The target is a DUF1249 domain-containing protein from Zoogloea, and the binder is a nanobody of 112 residues. Everything here, structures and binding outcomes alike, is computed; nothing has been measured.

Target sequence: MKPGEKVLSLEANQAWAKRIYKKLLVVVPDLWEISEYGKSRVEGYGDLNLGVLVVAEGYRRIALSHYWKHDSGDMIPDPDMEIGVYREWEMAEALTYQDMYQYNDVYSGPDGQADRRYYLHCNAFLEKWLEALAEQGHLLRKEK

Starting binder sequence: EVQLVESGGGLVQAGGSLRLSCVASGISLKSIPWAWYRQPPGNERDWVATISNLGTLYADSVKGRFTVSRDNAKNTLYLQMNSLEPEDTATYYCWDMKYNIWGQGTLVTVSS

Residues are numbered sequentially along each chain, not by an antibody scheme. In the starting model, CDR2 does much of the work. Binder L54 sits in a largely nonpolar pocket formed by target N13, A17, Y86, M91 and E93, while its backbone hydrogen-bonds to Q14. Around it, binder T50, S52 and L57 lie against target W89, as does framework W47, and N53 meets Y107. CDR3 places W95 on target A56 and M97 on Y59. CDR1 contributes K30 beside D111 and P33 against Y86, and the side chain of framework Y37 hydrogen-bonds to the backbone of E57. This design is the first parent sequence, the one each change is compared with until another replaces it.

## Trial 1: G55R

The change puts arginine at binder position 55 in CDR2, next to L54. The glycine there only grazes target L10 and Q14. Variant G55R, scored against the target, has a large predicted loss in affinity, so the parent sequence stays. The model finds no dependable placement for R55. A long, charged side chain probably has no good place to go in this close-fitting spot.

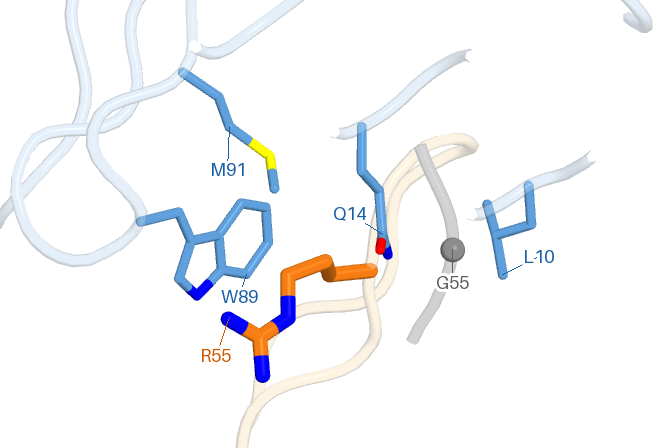
Close-up of G55R, with the old side chain in gray, the new one in orange and target residues L10, Q14, W89 and M91 in blue. These views use one predicted model apiece and draw its polar contacts as dashes; the discussion ignores those that don't recur across predictions.

## Trial 2: G55N

The same glycine, lightly touching target L10 and Q14, now becomes asparagine, which is much shorter than arginine and uncharged. The G55N variant shows strongly reduced binding in the prediction, and the parent sequence is kept. Again no reliable placement emerges. Since asparagine carries no charge, charge alone is unlikely to explain the trouble at this position.

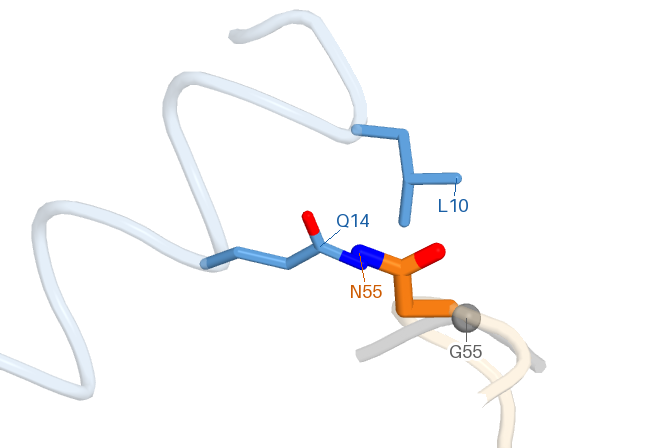
Close-up of G55N, laid onto the earlier design's pose, near target L10 and Q14.

## Trial 3: L54N

Here the change is to the central CDR2 leucine, which fills the pocket of target N13, A17, Y86, M91 and E93 and hydrogen-bonds to Q14 through its backbone. The effect of L54N on binding, judged against the parent sequence, is predicted to be a large reduction; the parent remains. N54 has no trustworthy modelled position. Asparagine is polar, and likely a poor substitute for leucine's nonpolar bulk.

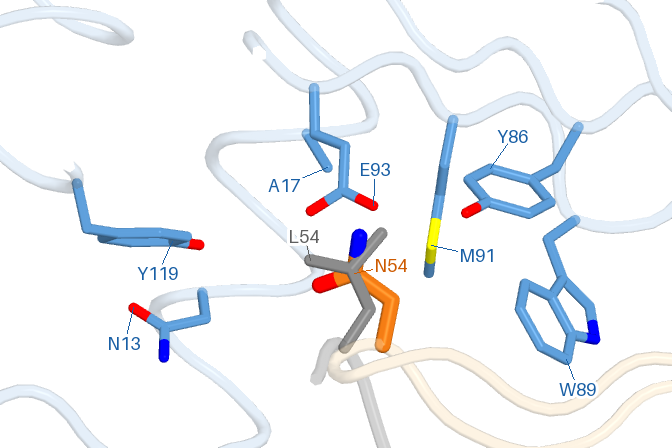
Close-up of L54N with target residues N13, A17, Y86, W89, M91, E93 and Y119.

## Trial 4: G55L

Position 55 receives a nonpolar side chain, leucine, in place of the glycine that skims target L10 and Q14. The short version for G55L: binding is likely much worse, by prediction, and the parent sequence carries on. The model cannot settle L55 either. Greasy character does not rescue the position, which suggests that the side chain's mere presence is the difficulty.

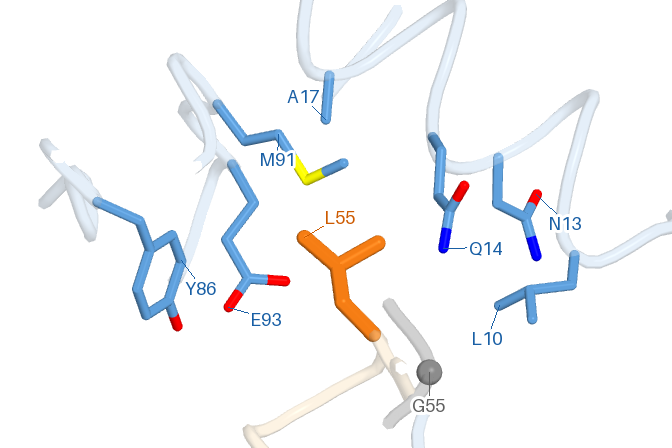
Close-up of G55L with target residues L10, N13, Q14, A17, Y86, M91 and E93.

## Trial 5: S52Y

Binder S52, also in CDR2, is a small residue resting on target W89. The change makes it tyrosine, offering a large aromatic ring beside that tryptophan. Variant S52Y, scored against the target, shows a predicted loss in affinity, and the parent sequence is retained. No well-defined contacts can be assigned to Y52. Its bulk may be more than this site can hold.

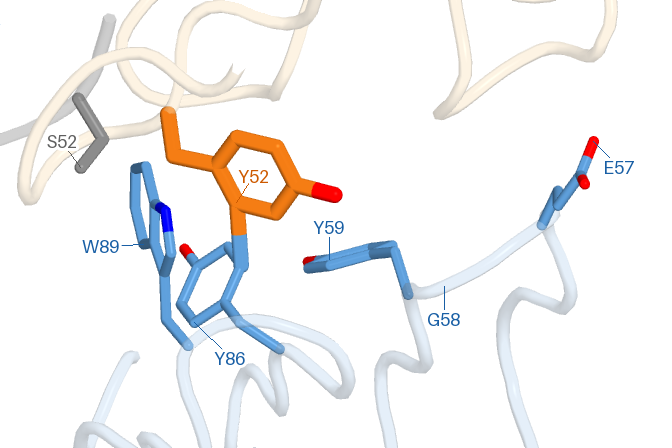
Close-up of S52Y with target residues E57, G58, Y59, Y86 and W89.

## Trial 6: W95Y

In CDR3, binder W95 lies on target A56. The change swaps it for tyrosine, a smaller aromatic with a hydroxyl group. The W95Y variant shows improved binding in the prediction and becomes the new parent sequence. Y95 still covers A56, and framework Y37 now packs against E57 as well. The smaller ring may simply fit better, though the contacts alone do not account for the gain.

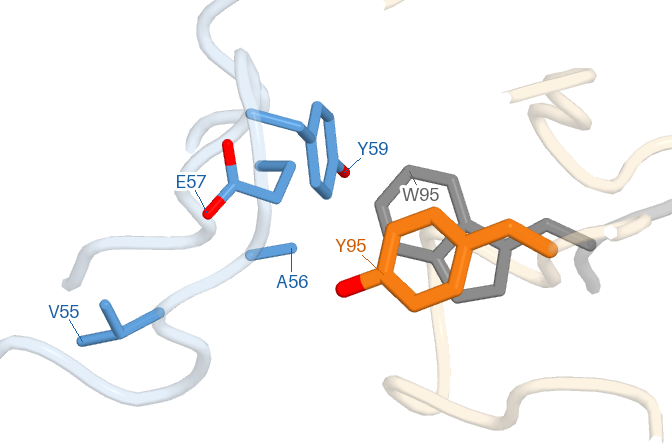
Close-up of W95Y with target residues V55, A56, E57 and Y59.

## Trial 7: K30G

Binder K30, in CDR1, packs against target D111 and forms a salt bridge with it. The change to glycine removes that whole side chain. The effect of K30G on binding, judged against the parent sequence, is predicted to be neutral, so the parent stays. G30 only brushes D111 and G112. Elsewhere, S52 gains a hydrogen bond to Y86 and L57 packs on E88, which may offset the lost charge pair.

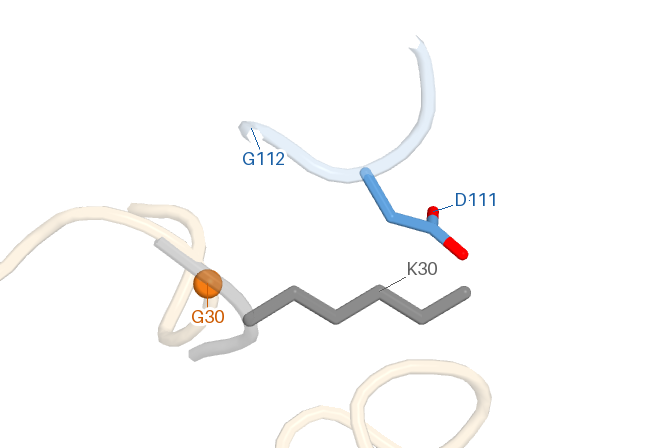
Close-up of K30G with target residues D111 and G112.

## Trial 8: L54I

Leucine 54 returns, now touching target W89 as well as N13, A17, Y86, M91 and E93. Isoleucine has the same size and nonpolar character but a different branching. The short version for L54I: likely worse binding, by prediction, and the parent sequence holds. I54 keeps the backbone hydrogen bond to Q14 and its packing on Y86, M91 and E93, but loses N13, A17 and W89. Its shape probably fills the pocket less completely.

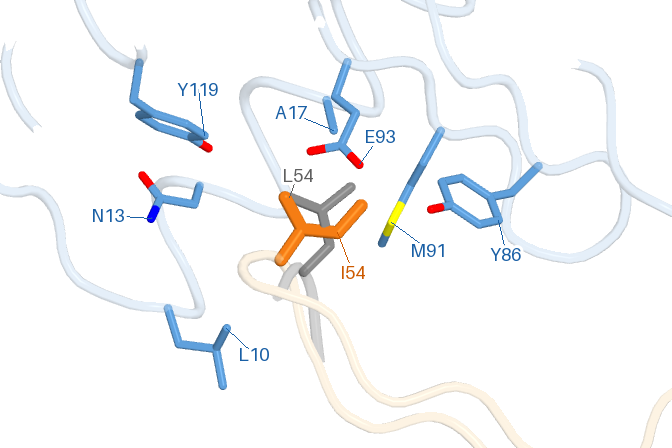
Close-up of L54I with target residues L10, N13, A17, Y86, M91, E93 and Y119.

## Trial 9: L54K

Lysine now takes the place of L54, with its contacts to target N13, A17, Y86, W89, M91 and E93. E93 at the edge of the pocket could in principle attract a positive charge. Variant L54K, scored against the target, nevertheless has a large predicted loss in affinity, and the parent sequence is unchanged. K54 has no dependable pose. Burying a charge among mostly nonpolar neighbors is likely costly.

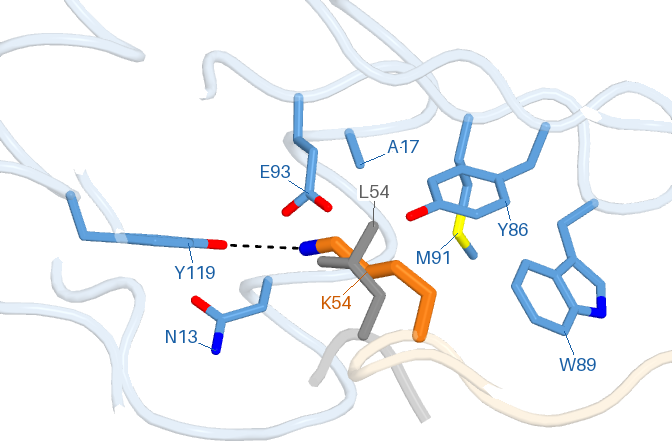
Close-up of L54K with target residues N13, A17, Y86, W89, M91, E93 and Y119.

## Trial 10: L54R

Arginine is the other basic option at position 54, replacing the same leucine and its pocket contacts. The L54R variant shows strongly reduced binding in the prediction, leaving the parent sequence in place. The model again gives no convincing placement. Arginine is both charged and longer than leucine, so it probably suits this pocket poorly on both counts.

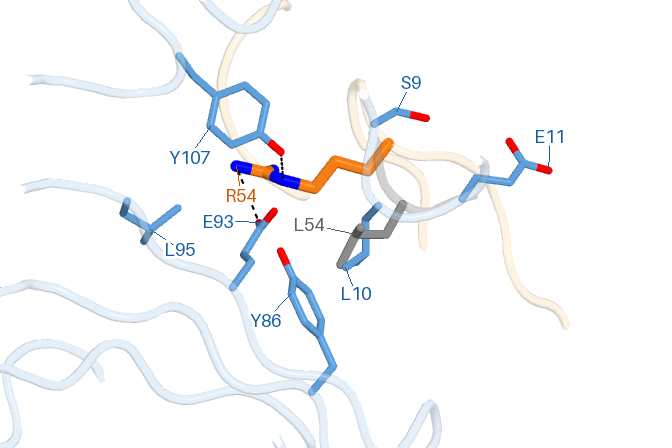
Close-up of L54R with target residues S9, L10, E11, Y86, E93, L95 and Y107.

## Trial 11: I32Y

Binder I32, in CDR1, makes no steady contact with the target. The change to tyrosine supplies a longer, aromatic side chain that might reach it. The effect of I32Y on binding, judged against the parent sequence, is predicted to be neutral, and the parent is kept. Y32 comes only marginally near G112, so little is gained or lost at the interface.

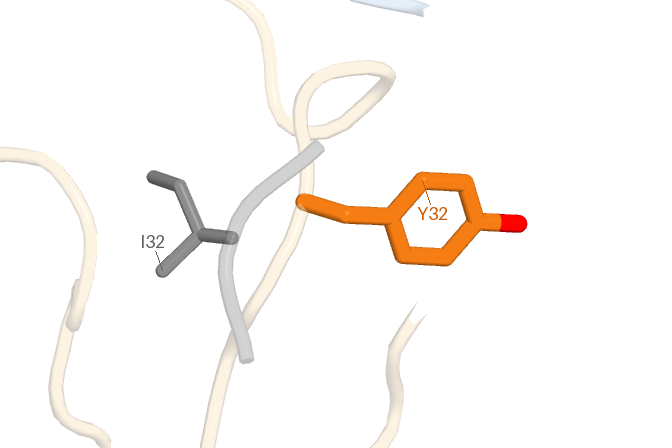
Close-up of I32Y, where no target residue is close enough to be drawn.

## Trial 12: G55V

Back at position 55, glycine lies near target L10, Q14 and W89 without real packing. Valine is a compact nonpolar alternative. The short version for G55V: binding is likely much worse, by prediction, and the parent sequence stands. V55 cannot be placed with confidence. Even a fairly small side chain appears to be too much here.

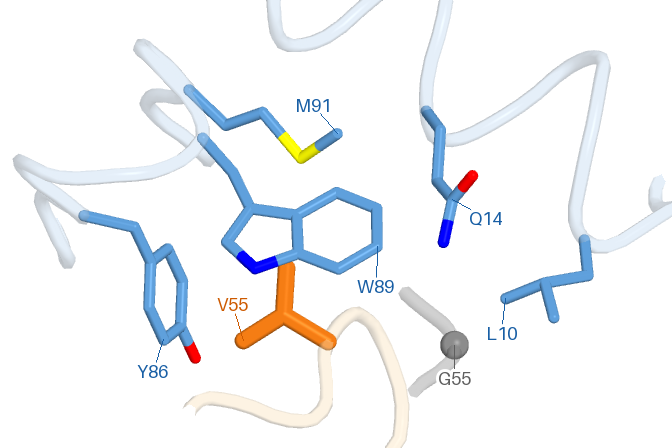
Close-up of G55V with target residues L10, Q14, Y86, W89 and M91.

## Trial 13: G55H

Histidine brings a polar ring to the same glycine position, beside target L10, Q14 and W89. Variant G55H, scored against the target, has a large predicted loss in affinity; the parent sequence remains. The pose of H55 is unreliable. The likely reason is again the added side chain itself.

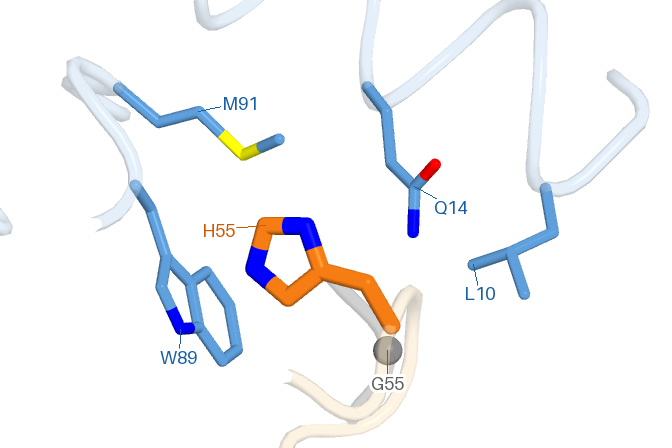
Close-up of G55H, laid onto the earlier design's pose, with target residues L10, Q14, W89 and M91.

## Trial 14: M97R

Binder M97, in CDR3, packs between target Y59 and Y86. The change replaces this flexible nonpolar side chain with charged arginine. The M97R variant shows strongly reduced binding in the prediction, so the parent sequence is retained. R97 still lies on Y59 but no longer touches Y86. Losing that contact, and placing a charge where a nonpolar group sat, plausibly explains the drop.

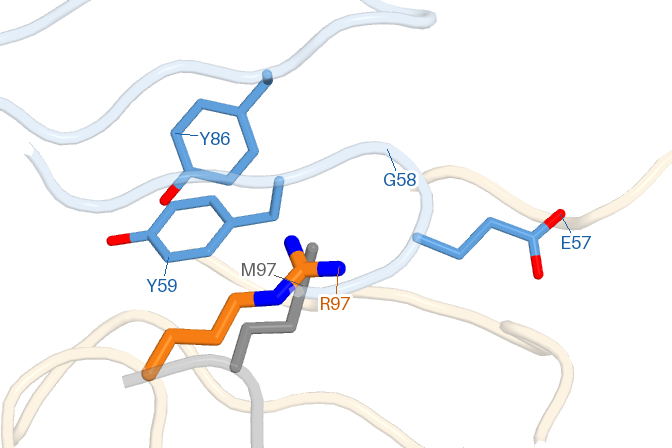
Close-up of M97R with target residues E57, G58, Y59 and Y86.

## Trial 15: G55F

Phenylalanine offers position 55 a large aromatic ring in place of the glycine near target L10, Q14 and W89. The effect of G55F on binding, judged against the parent sequence, is predicted to be a large reduction, and the parent continues. F55 has no settled position. Nearby W89 does not make an aromatic side chain welcome, probably for want of room.

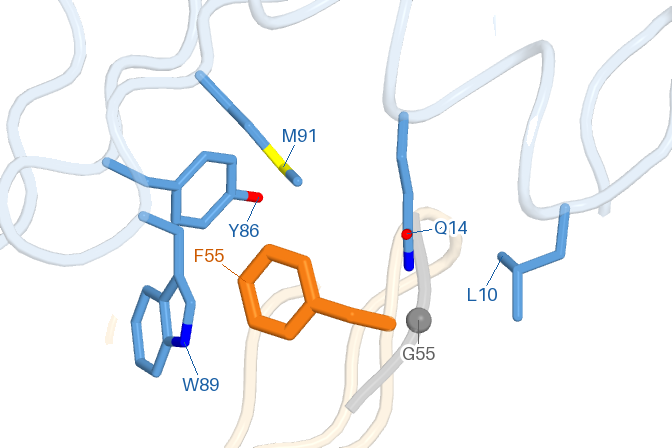
Close-up of G55F with target residues L10, Q14, Y86, W89 and M91.

## Trial 16: N53I

Binder N53, in CDR2, packs on target Y107. The change exchanges its polar side chain for nonpolar isoleucine. The short version for N53I: likely better binding, by prediction, and it becomes the parent sequence. I53 packs on both Y107 and Y119, a good match for a nonpolar group. In CDR1, S28 also packs on D111 and hydrogen-bonds to its backbone, while K30 reaches Q113.

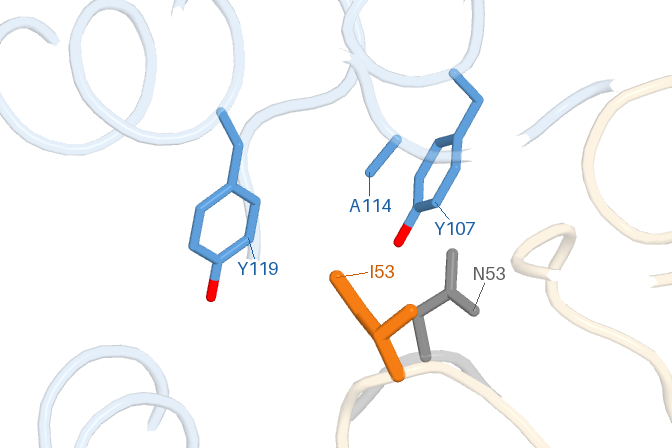
Close-up of N53I with target residues Y107, A114 and Y119.

## Trial 17: K30G

The lysine-to-glycine change is tried again, now alongside I53. K30 packs on target D111 and Q113 and holds a salt bridge with D111. Variant K30G, scored against the target, shows a predicted gain in affinity and is the new parent sequence. G30 pairs with D111 backbone to backbone. S31 does likewise with G112, and its side chain hydrogen-bonds to the backbone of A114, though S31 loses Y107 and S28 loses its hydrogen bond. The new hydrogen bonds may outweigh the lost salt bridge.

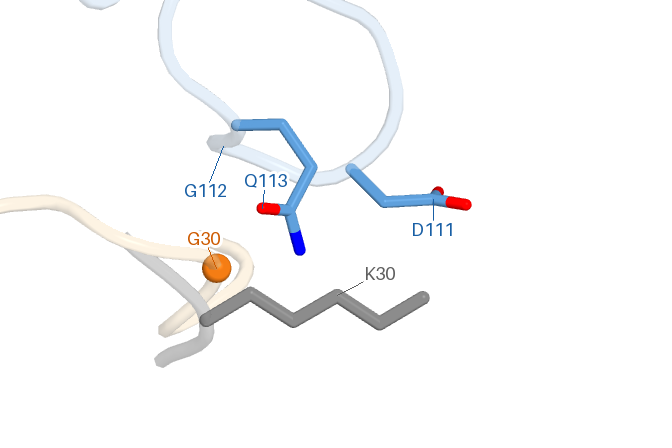
Close-up of K30G with target residues D111, G112 and Q113.

## Trial 18: I32V

Binder I32 now grazes target Y107 and G112. Valine is slightly smaller and equally nonpolar. The I32V variant shows unchanged binding in the prediction, so the parent sequence stays. V32 packs on Y107, yet this modest contact brings no predicted benefit.

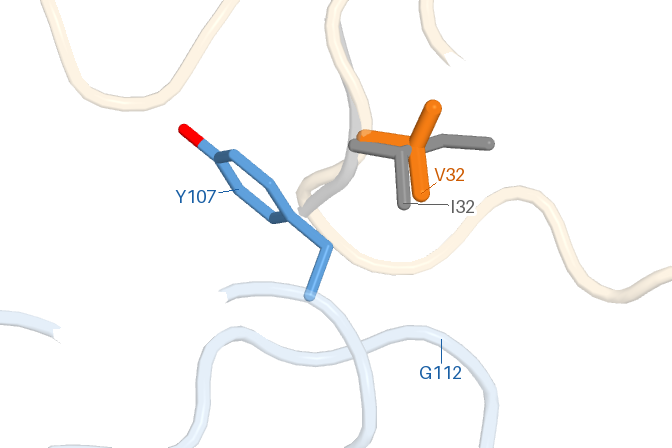
Close-up of I32V with target residues Y107 and G112.

## What this target wants from a binder

The overall best is the design from trial 17, which carries W95Y, N53I and K30G. Its predicted binding is far better than the start's.

Final binder sequence: EVQLVESGGGLVQAGGSLRLSCVASGISLGSIPWAWYRQPPGNERDWVATISILGTLYADSVKGRFTVSRDNAKNTLYLQMNSLEPEDTATYYCYDMKYNIWGQGTLVTVSS

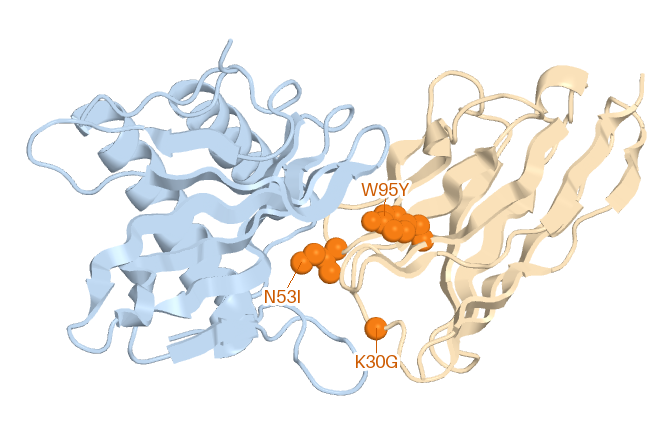
The whole final complex, with the target in pale blue, the binder in pale orange and the side chains that differ from the start as orange spheres.

The predictions favor a nonpolar CDR2 tip. Position 54 wants leucine in the pocket of N13, A17, Y86, W89 and M91: isoleucine is worse, and asparagine, lysine and arginine much worse. Position 55 is best left as glycine, since all six side chains tried there are strongly unfavorable. Position 53 gains from nonpolar isoleucine against Y107 and Y119, and position 52 favors small serine over tyrosine.

In CDR3, tyrosine is preferred to tryptophan at 95, over A56, and methionine to arginine at 97, between Y59 and Y86. In CDR1, glycine at 30 is neutral beside N53 but favorable beside I53, so its value seems to depend on its surroundings. Position 32 tolerates isoleucine, valine or tyrosine about equally.

Other modelled contacts look useful but are untested, notably K98 with its salt bridge to D105. Binder D46 sits near E57, a like charge that could be worth relieving. Above all, the predictions advise against putting charge or polarity into the position 54 pocket, or any side chain at position 55.